Interviewer: The target is a MoaF-like domain-containing protein from Comamonas: MHYTGALLGREAVIQFPESTAQVRYSVRGDLHWCVTDKNGNVTQGNERLSYLQLSDTLHFLNWIEKTGFTVSQVIDTENGTVKAFWSYADEFSERGHRASMFVDGTFHFV

The starting binder is a nanobody: QWQLVESGGGLVQAGGSLRLSCTASGFTFSNFSMGWYRQTAGNEREWVAFISTGGSTHYADSVKGRFTISRDNAKNTVYLQMNSLKPEDTAVYYCATGPGEVESISGLRGYWGQGTPVTVSS

The predicted pose of the binder on its target:
Amino acid sequence: MHYTGALLGREAVIQFPESTAQVRYSVRGDLHWCVTDKNGNVTQGNERLSYLQLSDTLHFLNWIEKTGFTVSQVIDTENGTVKAFWSYADEFSERGHRASMFVDGTFHFV
Amino acid sequence: QWQLVESGGGLVQAGGSLRLSCTASGFTFSNFSMGWYRQTAGNEREWVAFISTGGSTHYADSVKGRFTISRDNAKNTVYLQMNSLKPEDTAVYYCATGPGEVESISGLRGYWGQGTPVTVSS
């Protein structure tokens, strides 16, 4: 299974309703992300991507962060949109102790 | 800019009741689990109650049968009904949202308002 596409080697900004993420896609298929929350706190991480380019403009990216936060997202580089499924730990969930949410965002290259 | 604002605290005699409210703004409230926590001076915050996005409720052993958590997604509000209050329940009460305790690309961290003080006199 190969995991590559035109995002590798690029940098971008993703805007979510509650935060802004600066992202860098290394040529080796890794993701560096940096977010500033609404309180001004800065956090960052480095992740191994599972990445498949679906079309000239659609990109399917998936990763599991060190904390277990899990992302599946499709980026539309033509329309500048992101559709993301976030899964995270929730010890009270009957769905394998996980909860999730679906999030819309915007995307643009730097 | 999302916010959590607690209210409804005060002074009450042992055996009495209070209802706390926490109103959220700036985010899609129905997407988040909500919790109540409390803190006495010099101590770590103690979890009290939790309500999932689907409405499942969970309680610390010390409050089971006396406290009830509920939510009203239309009003962006979570409630804590506290009955049969004891002096040990004296604390500042805070609400919080998930997934905010986990560092992630989401940028969502636990948001704690200033809290609402509850004093239970003997």

How does it sit?

Designer: Mostly on its CDR3 loop. With each chain numbered sequentially, binder I105 lies against target A21, W33, W63, E65 and F69, while binder W47, F50 and H58 gather around F92 in a target loop. All structures and binding changes here are computed, not measured.

Interviewer: Suppose we introduce S to F at position 106 of the binder. What happens to binding?

Designer: It is expected to weaken. S106 rests against target F69 and W86, with a backbone hydrogen bond to target S19. The variant has no reliable pose, perhaps because the ring needs too much room. The starting design remains the current lead.

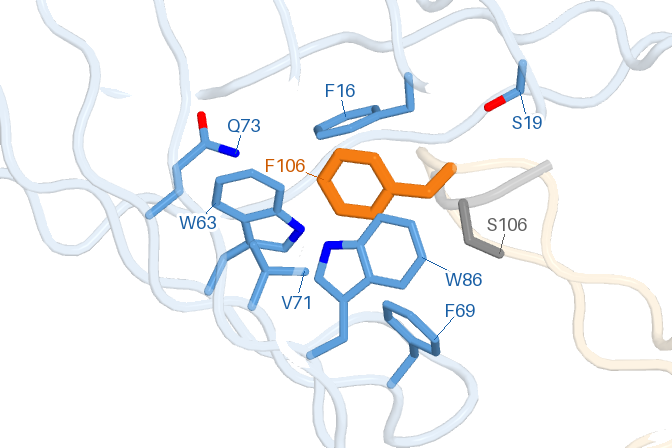
S to F at position 106, with the old side chain gray, the new one orange, and target residues including S19, F69 and W86 blue. The close-ups each come from a single predicted structure, whose polar contacts are dashed; some don't hold up in repeat predictions, and the text doesn't count them.

Interviewer: Does F to Y at position 50, with S to I at position 106, strengthen or weaken the complex?

Designer: It is predicted to weaken it. A hydroxyl is added beside target F92 and a branched side chain beside target F69 and W86. No dependable pose emerges, and either substitution could be responsible.

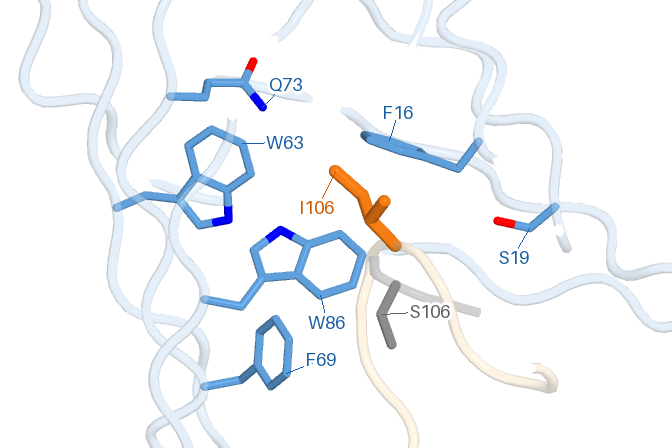
S to I at position 106, near target S19, F69 and W86.

Interviewer: Should I prioritize G to R at position 98 with V to I at position 102?

Designer: Yes, predicted binding rises, making this the current lead. G98 has no lasting contact, whereas R98 reaches target F92. V102 touches target T67, while the larger I102 meets target F69 and Y88, suitable partners for a hydrophobic side chain. Binder R109 also gains a salt bridge to target D37, and binder E103 leaves target T43. This round cannot divide the credit.

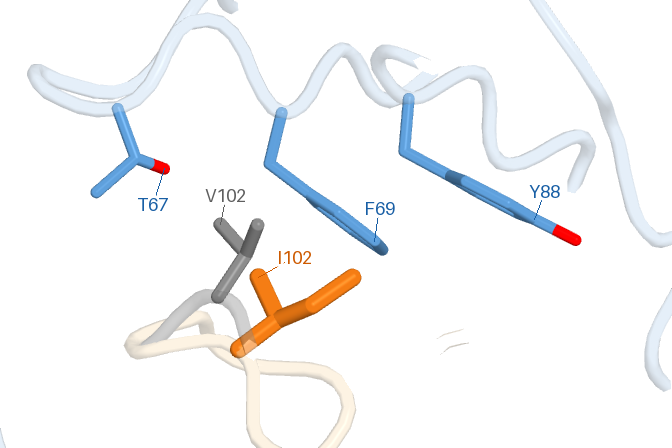
V to I at position 102, near target T67, F69 and Y88.

Interviewer: Say whether H to K at position 58, with I to G at position 102, raises binding.

Designer: It doesn't; predicted binding falls sharply, with no trustworthy pose. The pair removes a ring from beside target F92 and a whole side chain from target F69 and Y88, so lost packing is a plausible cause.

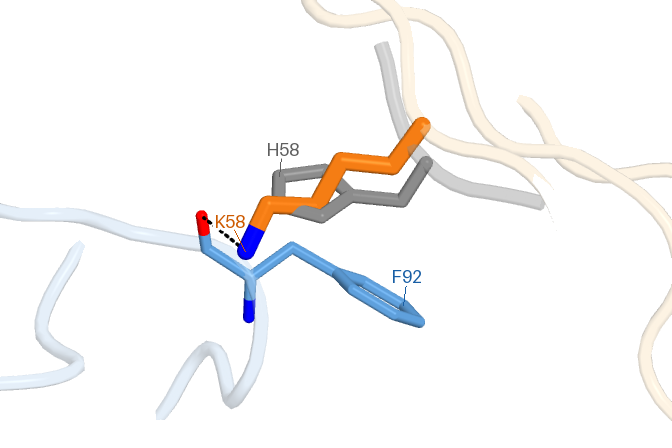
H to K at position 58, near target F92.

Interviewer: Up, down, or flat: binding after F to R at position 50?

Designer: Down, in the prediction. R50 still touches target F92 and adds a salt bridge to target D90, and binder N31 gains contact with target M101. But binder R98 loses target F92. The new charge pair apparently fails to repay the disturbed packing.

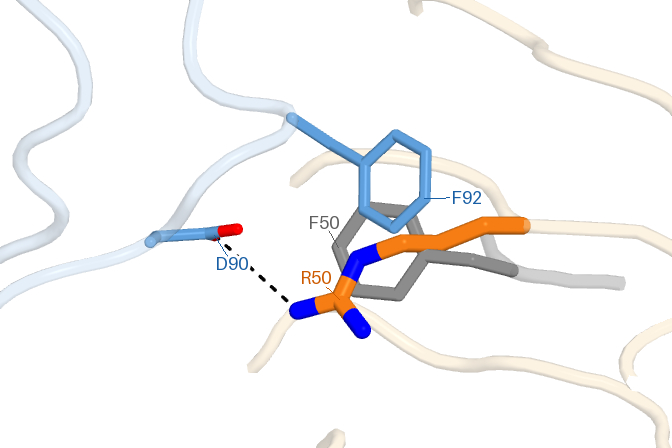
F to R at position 50, near target D90 and F92.

Interviewer: Do N to S at position 31, E to K at position 101 and L to I at position 108 together improve or worsen binding?

Designer: They improve predicted binding, and all are kept. I108 adds target F69 to the contacts L108 makes with target W86 and M101. Binder N31 only grazes target M101, and binder S31, E101 and K101 have no persistent partner. The added packing may help, but no substitution is isolated.

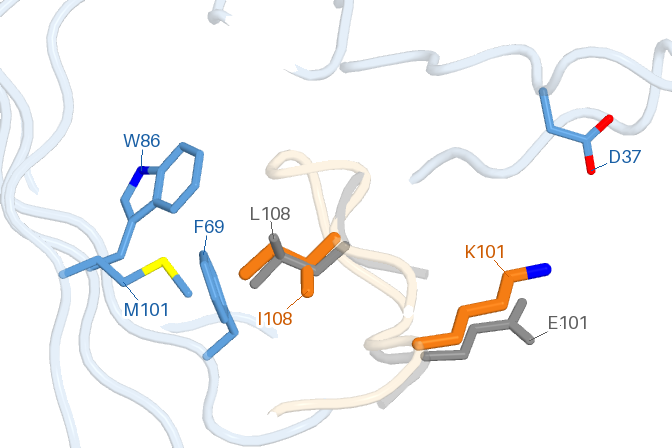
L to I at position 108 and E to K at position 101, with target D37, F69, W86 and M101.

Interviewer: Suppose R to L at position 98 comes next. What happens?

Designer: Binding is predicted to weaken a great deal. R98 leans on target F92, and with leucine the binder cannot be placed reliably. Hydrophobicity alone seems insufficient here.

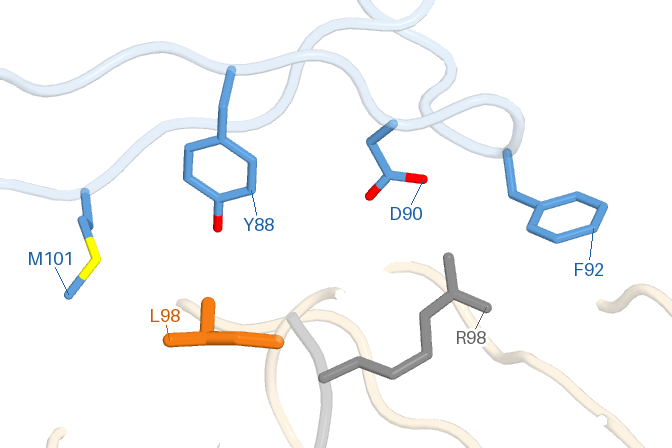
R to L at position 98, near target Y88, D90 and F92.

Interviewer: Does I to L at position 105, with S to Q at position 106, strengthen or weaken the complex?

Designer: It weakens the modelled complex greatly, leaving the pose uncertain. Leucine moves the branch that I105 presents to target W33 and W63, and glutamine adds polar bulk where S106 meets target F69 and W86. Either might spoil the fit.

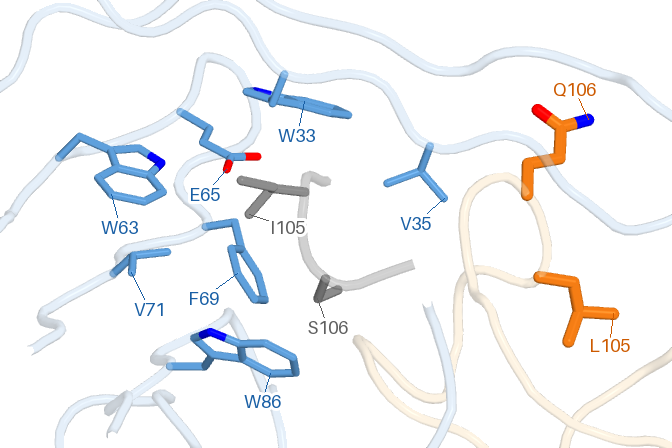
I to L at position 105 and S to Q at position 106, overlaid on the earlier design's pose, with target W33, W63, F69 and W86.

Interviewer: Should I prioritize S to I at position 106 with Y to H at position 111?

Designer: No, expected binding drops steeply, and no clear pose remains. Isoleucine may crowd target F69 and W86, while the shorter histidine may miss the hydrogen bond from Y111 to target E18.

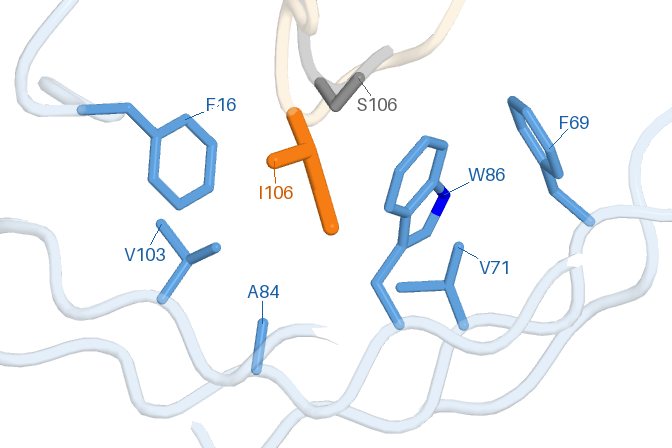
S to I at position 106, near target F16, F69 and W86.

Interviewer: Say whether going back, R to G at position 98, raises binding.

Designer: It doesn't; it lowers predicted binding greatly. The side chain touching target F92 is gone, and the pose becomes unreliable. This lone reversal suggests that arginine itself matters to the current lead.

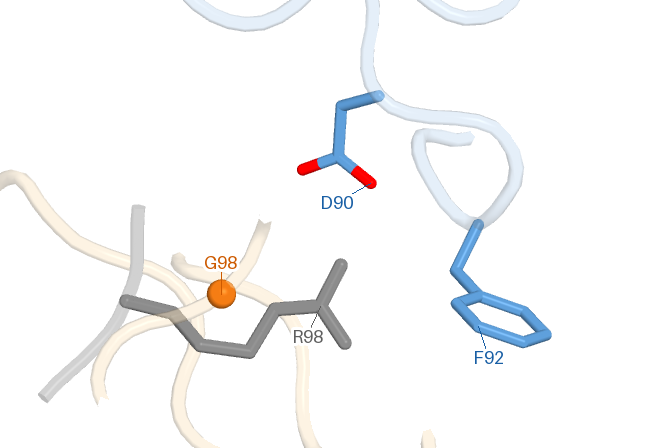
R to G at position 98, near target D90 and F92.

Interviewer: Up, down, or flat after F to I at position 50 and I to L at position 108?

Designer: Up, as computed, and both carry forward. Each keeps its partners: target F92 for I50, and target F69, W86 and M101 for L108. Elsewhere, binder F32 gains target M101, binder H58 hydrogen-bonds to the backbone of target F92, and binder R98 forms a salt bridge with target D90. The pair may let the binder settle better.

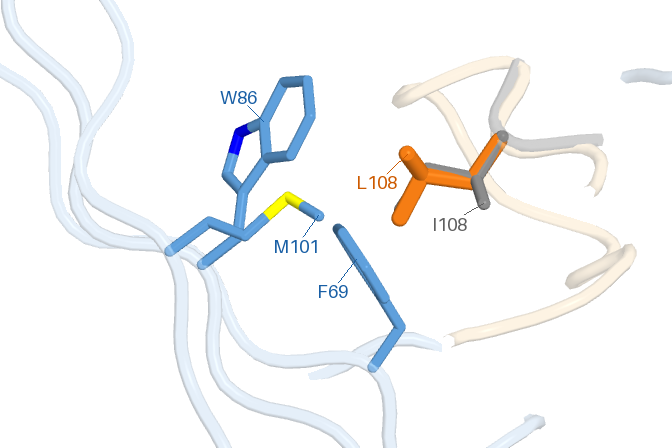
I to L at position 108, near target F69, W86 and M101.

Interviewer: Can you tell me whether S to Y at position 104, with I to F at position 105, improves or worsens binding?

Designer: It worsens predicted binding severely. Y104 keeps target F69 and adds T67, while F105 reaches target F16 and V23 but stops packing against E65. Binder H58 and E103 lose their hydrogen bonds to target F92 and T67, and binder P99 leaves target M101. The rings may gain contacts by displacing other parts of the binder.

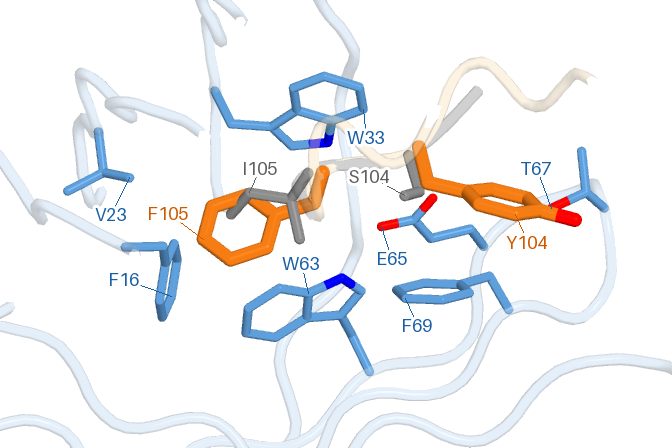
S to Y at position 104 and I to F at position 105, with target F16, W33, W63, T67 and F69.

Interviewer: Suppose we introduce I to V at position 50 and G to L at position 107. What follows?

Designer: Predicted binding falls sharply. V50 retains target F92. G107 just brushes target S19 and V35, whereas L107 presses against target V35 and D37, and binder P99 loses target M101. Hydrophobic bulk beside an aspartate may be costly, though the smaller valine could contribute.

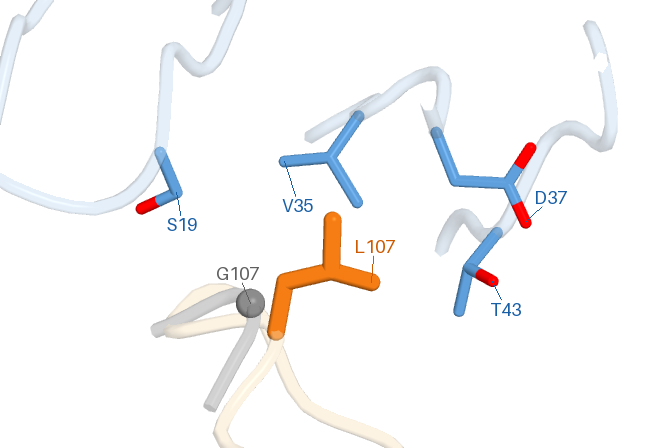
G to L at position 107, near target S19, V35 and D37.

Interviewer: Does I to L at position 105, with L to M at position 108, strengthen or weaken the complex?

Designer: It is predicted to weaken it greatly, without a credible pose. In the current lead, I105 meets target W33 and W63, and L108 meets target F69, W86 and M101. Both replacements stay hydrophobic, so shape probably matters at one site or both.

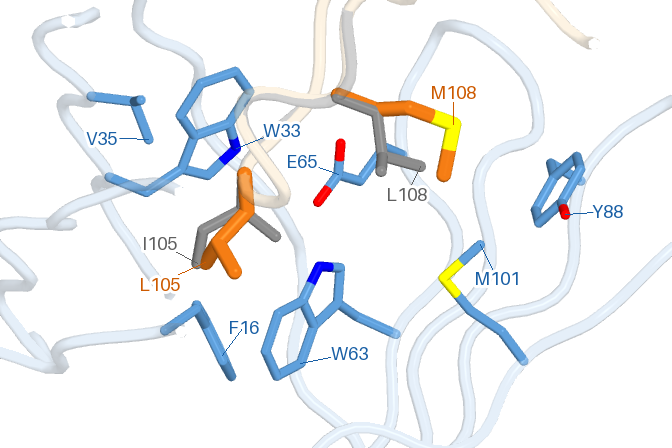
I to L at position 105 and L to M at position 108, with target W33, W63 and M101.

Interviewer: Should I prioritize R to H at position 98, P to M at position 99 and I to V at position 105 together?

Designer: No, computed binding falls a long way. H98 keeps target F92 but loses the salt bridge to D90. M99 keeps target Y88 but loses M101. V105 keeps the target tryptophans but no longer packs against A21 or E65. Binder E103 also loses its bond to target T67, so the blame cannot be placed on one substitution.

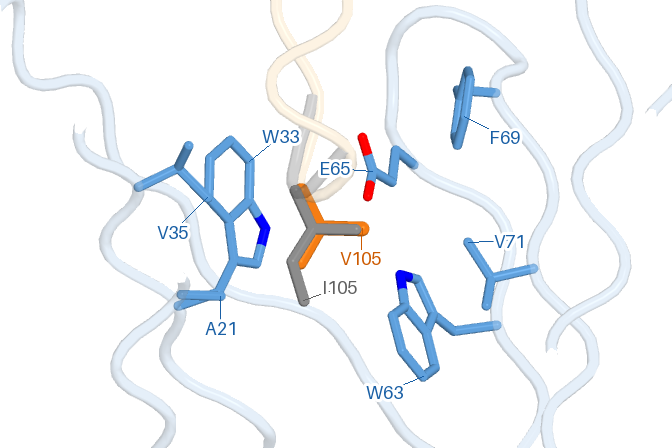
I to V at position 105, near target A21, W33, W63 and E65.

Interviewer: Say whether F to I at position 29 raises binding.

Designer: It does in the prediction, and it joins the current lead. Neither residue holds a target contact, so the effect is presumably indirect. Binder S31 gains a backbone hydrogen bond to target Y88 and touches target M101, while binder W2 reaches target P17. Meanwhile, target F92 loses binder W47 and the bond from H58, and target D90 loses its bridge to binder R98.

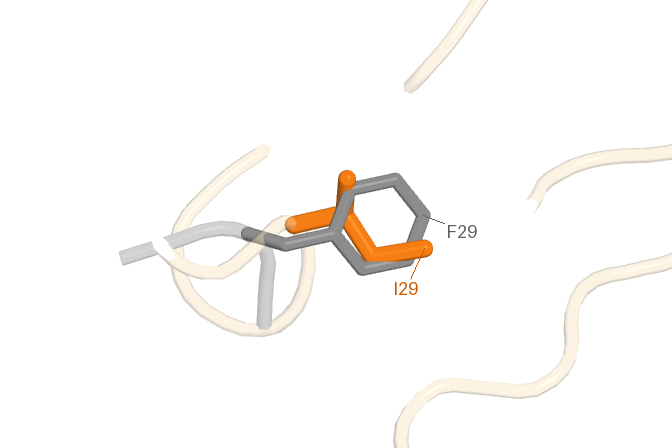
F to I at position 29, with the F29 binder overlaid on the I29 pose and no target residue near enough to draw.

Interviewer: Up, down, or flat after S to R at position 56, R to K at position 98 and Y to R at position 111?

Designer: Far down, as modelled. R56 touches target E94 without serine's hydrogen bonds. K98 keeps target F92 but lacks the salt bridge R98 now makes with target E91. R111 scarcely reaches target E18, where tyrosine packs. Binder W2 and S31 lose contacts too. Nearby acids evidently do not guarantee that positive charge helps.

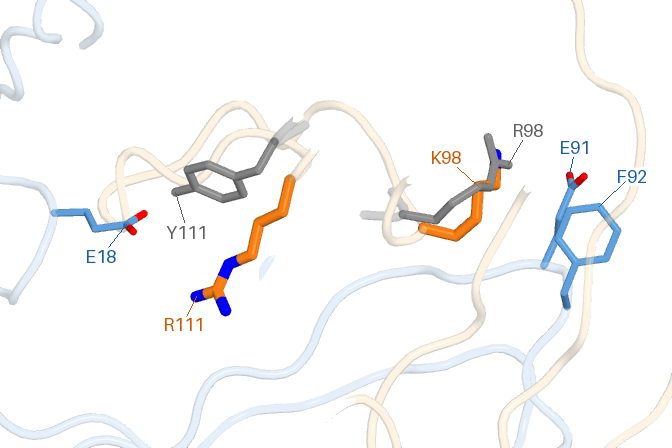
R to K at position 98 and Y to R at position 111, with target E18, E91 and F92.

Interviewer: Can you tell me whether I to L at position 50 improves or worsens binding?

Designer: It improves predicted binding and is kept. Both side chains touch target F92, and binder W2 gains target M101. Leucine may fit the ring better, but the contacts hardly explain the difference.

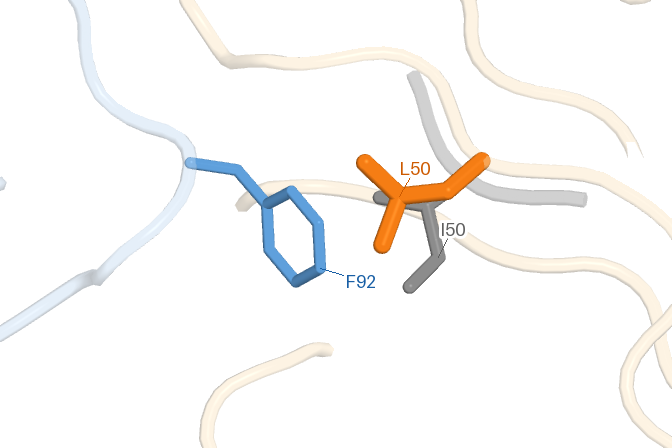
I to L at position 50, near target F92.

Interviewer: Which design is best overall?

Designer: That one, with I29, S31, L50, R98, K101 and I102, is predicted to bind far better than the start: QWQLVESGGGLVQAGGSLRLSCTASGFTISSFSMGWYRQTAGNEREWVALISTGGSTHYADSVKGRFTISRDNAKNTVYLQMNSLKPEDTAVYYCATRPGKIESISGLRGYWGQGTPVTVSS

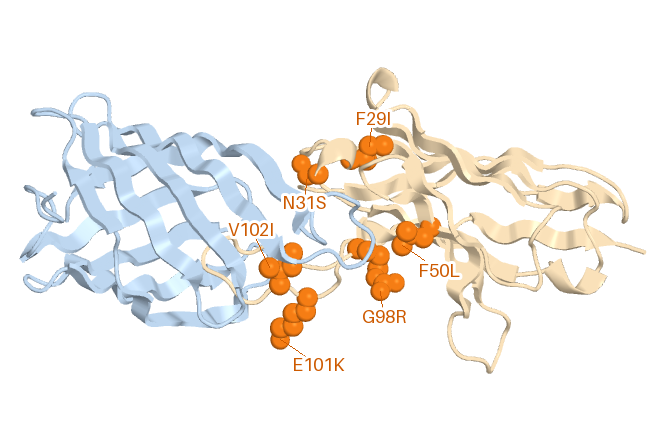
The final complex, with the target pale blue, the binder pale orange and side chains that differ from the start as orange spheres.

Interviewer: What does this target want from a binder?

Designer: The predictions favor closely fitted aliphatic side chains on its aromatic strands: binder I105 against target W33 and W63, I102 against target F69 and Y88, and L108 against target W86 and M101. Around the target loop bearing F92 and E94, they favor leucine at binder position 50 and hydrogen-bonding serines at 52 and 56. They also favor keeping binder Y111 beside target E18, and R98, although it shows no steady contact in the final pose. Binder I29 seems to help from outside the interface.

They argue against arginine at binder position 50, replacing R98, and bulk at 106. Enlarging 104 or 107 and reshaping 105 also look risky, though those substitutions appear only in combination.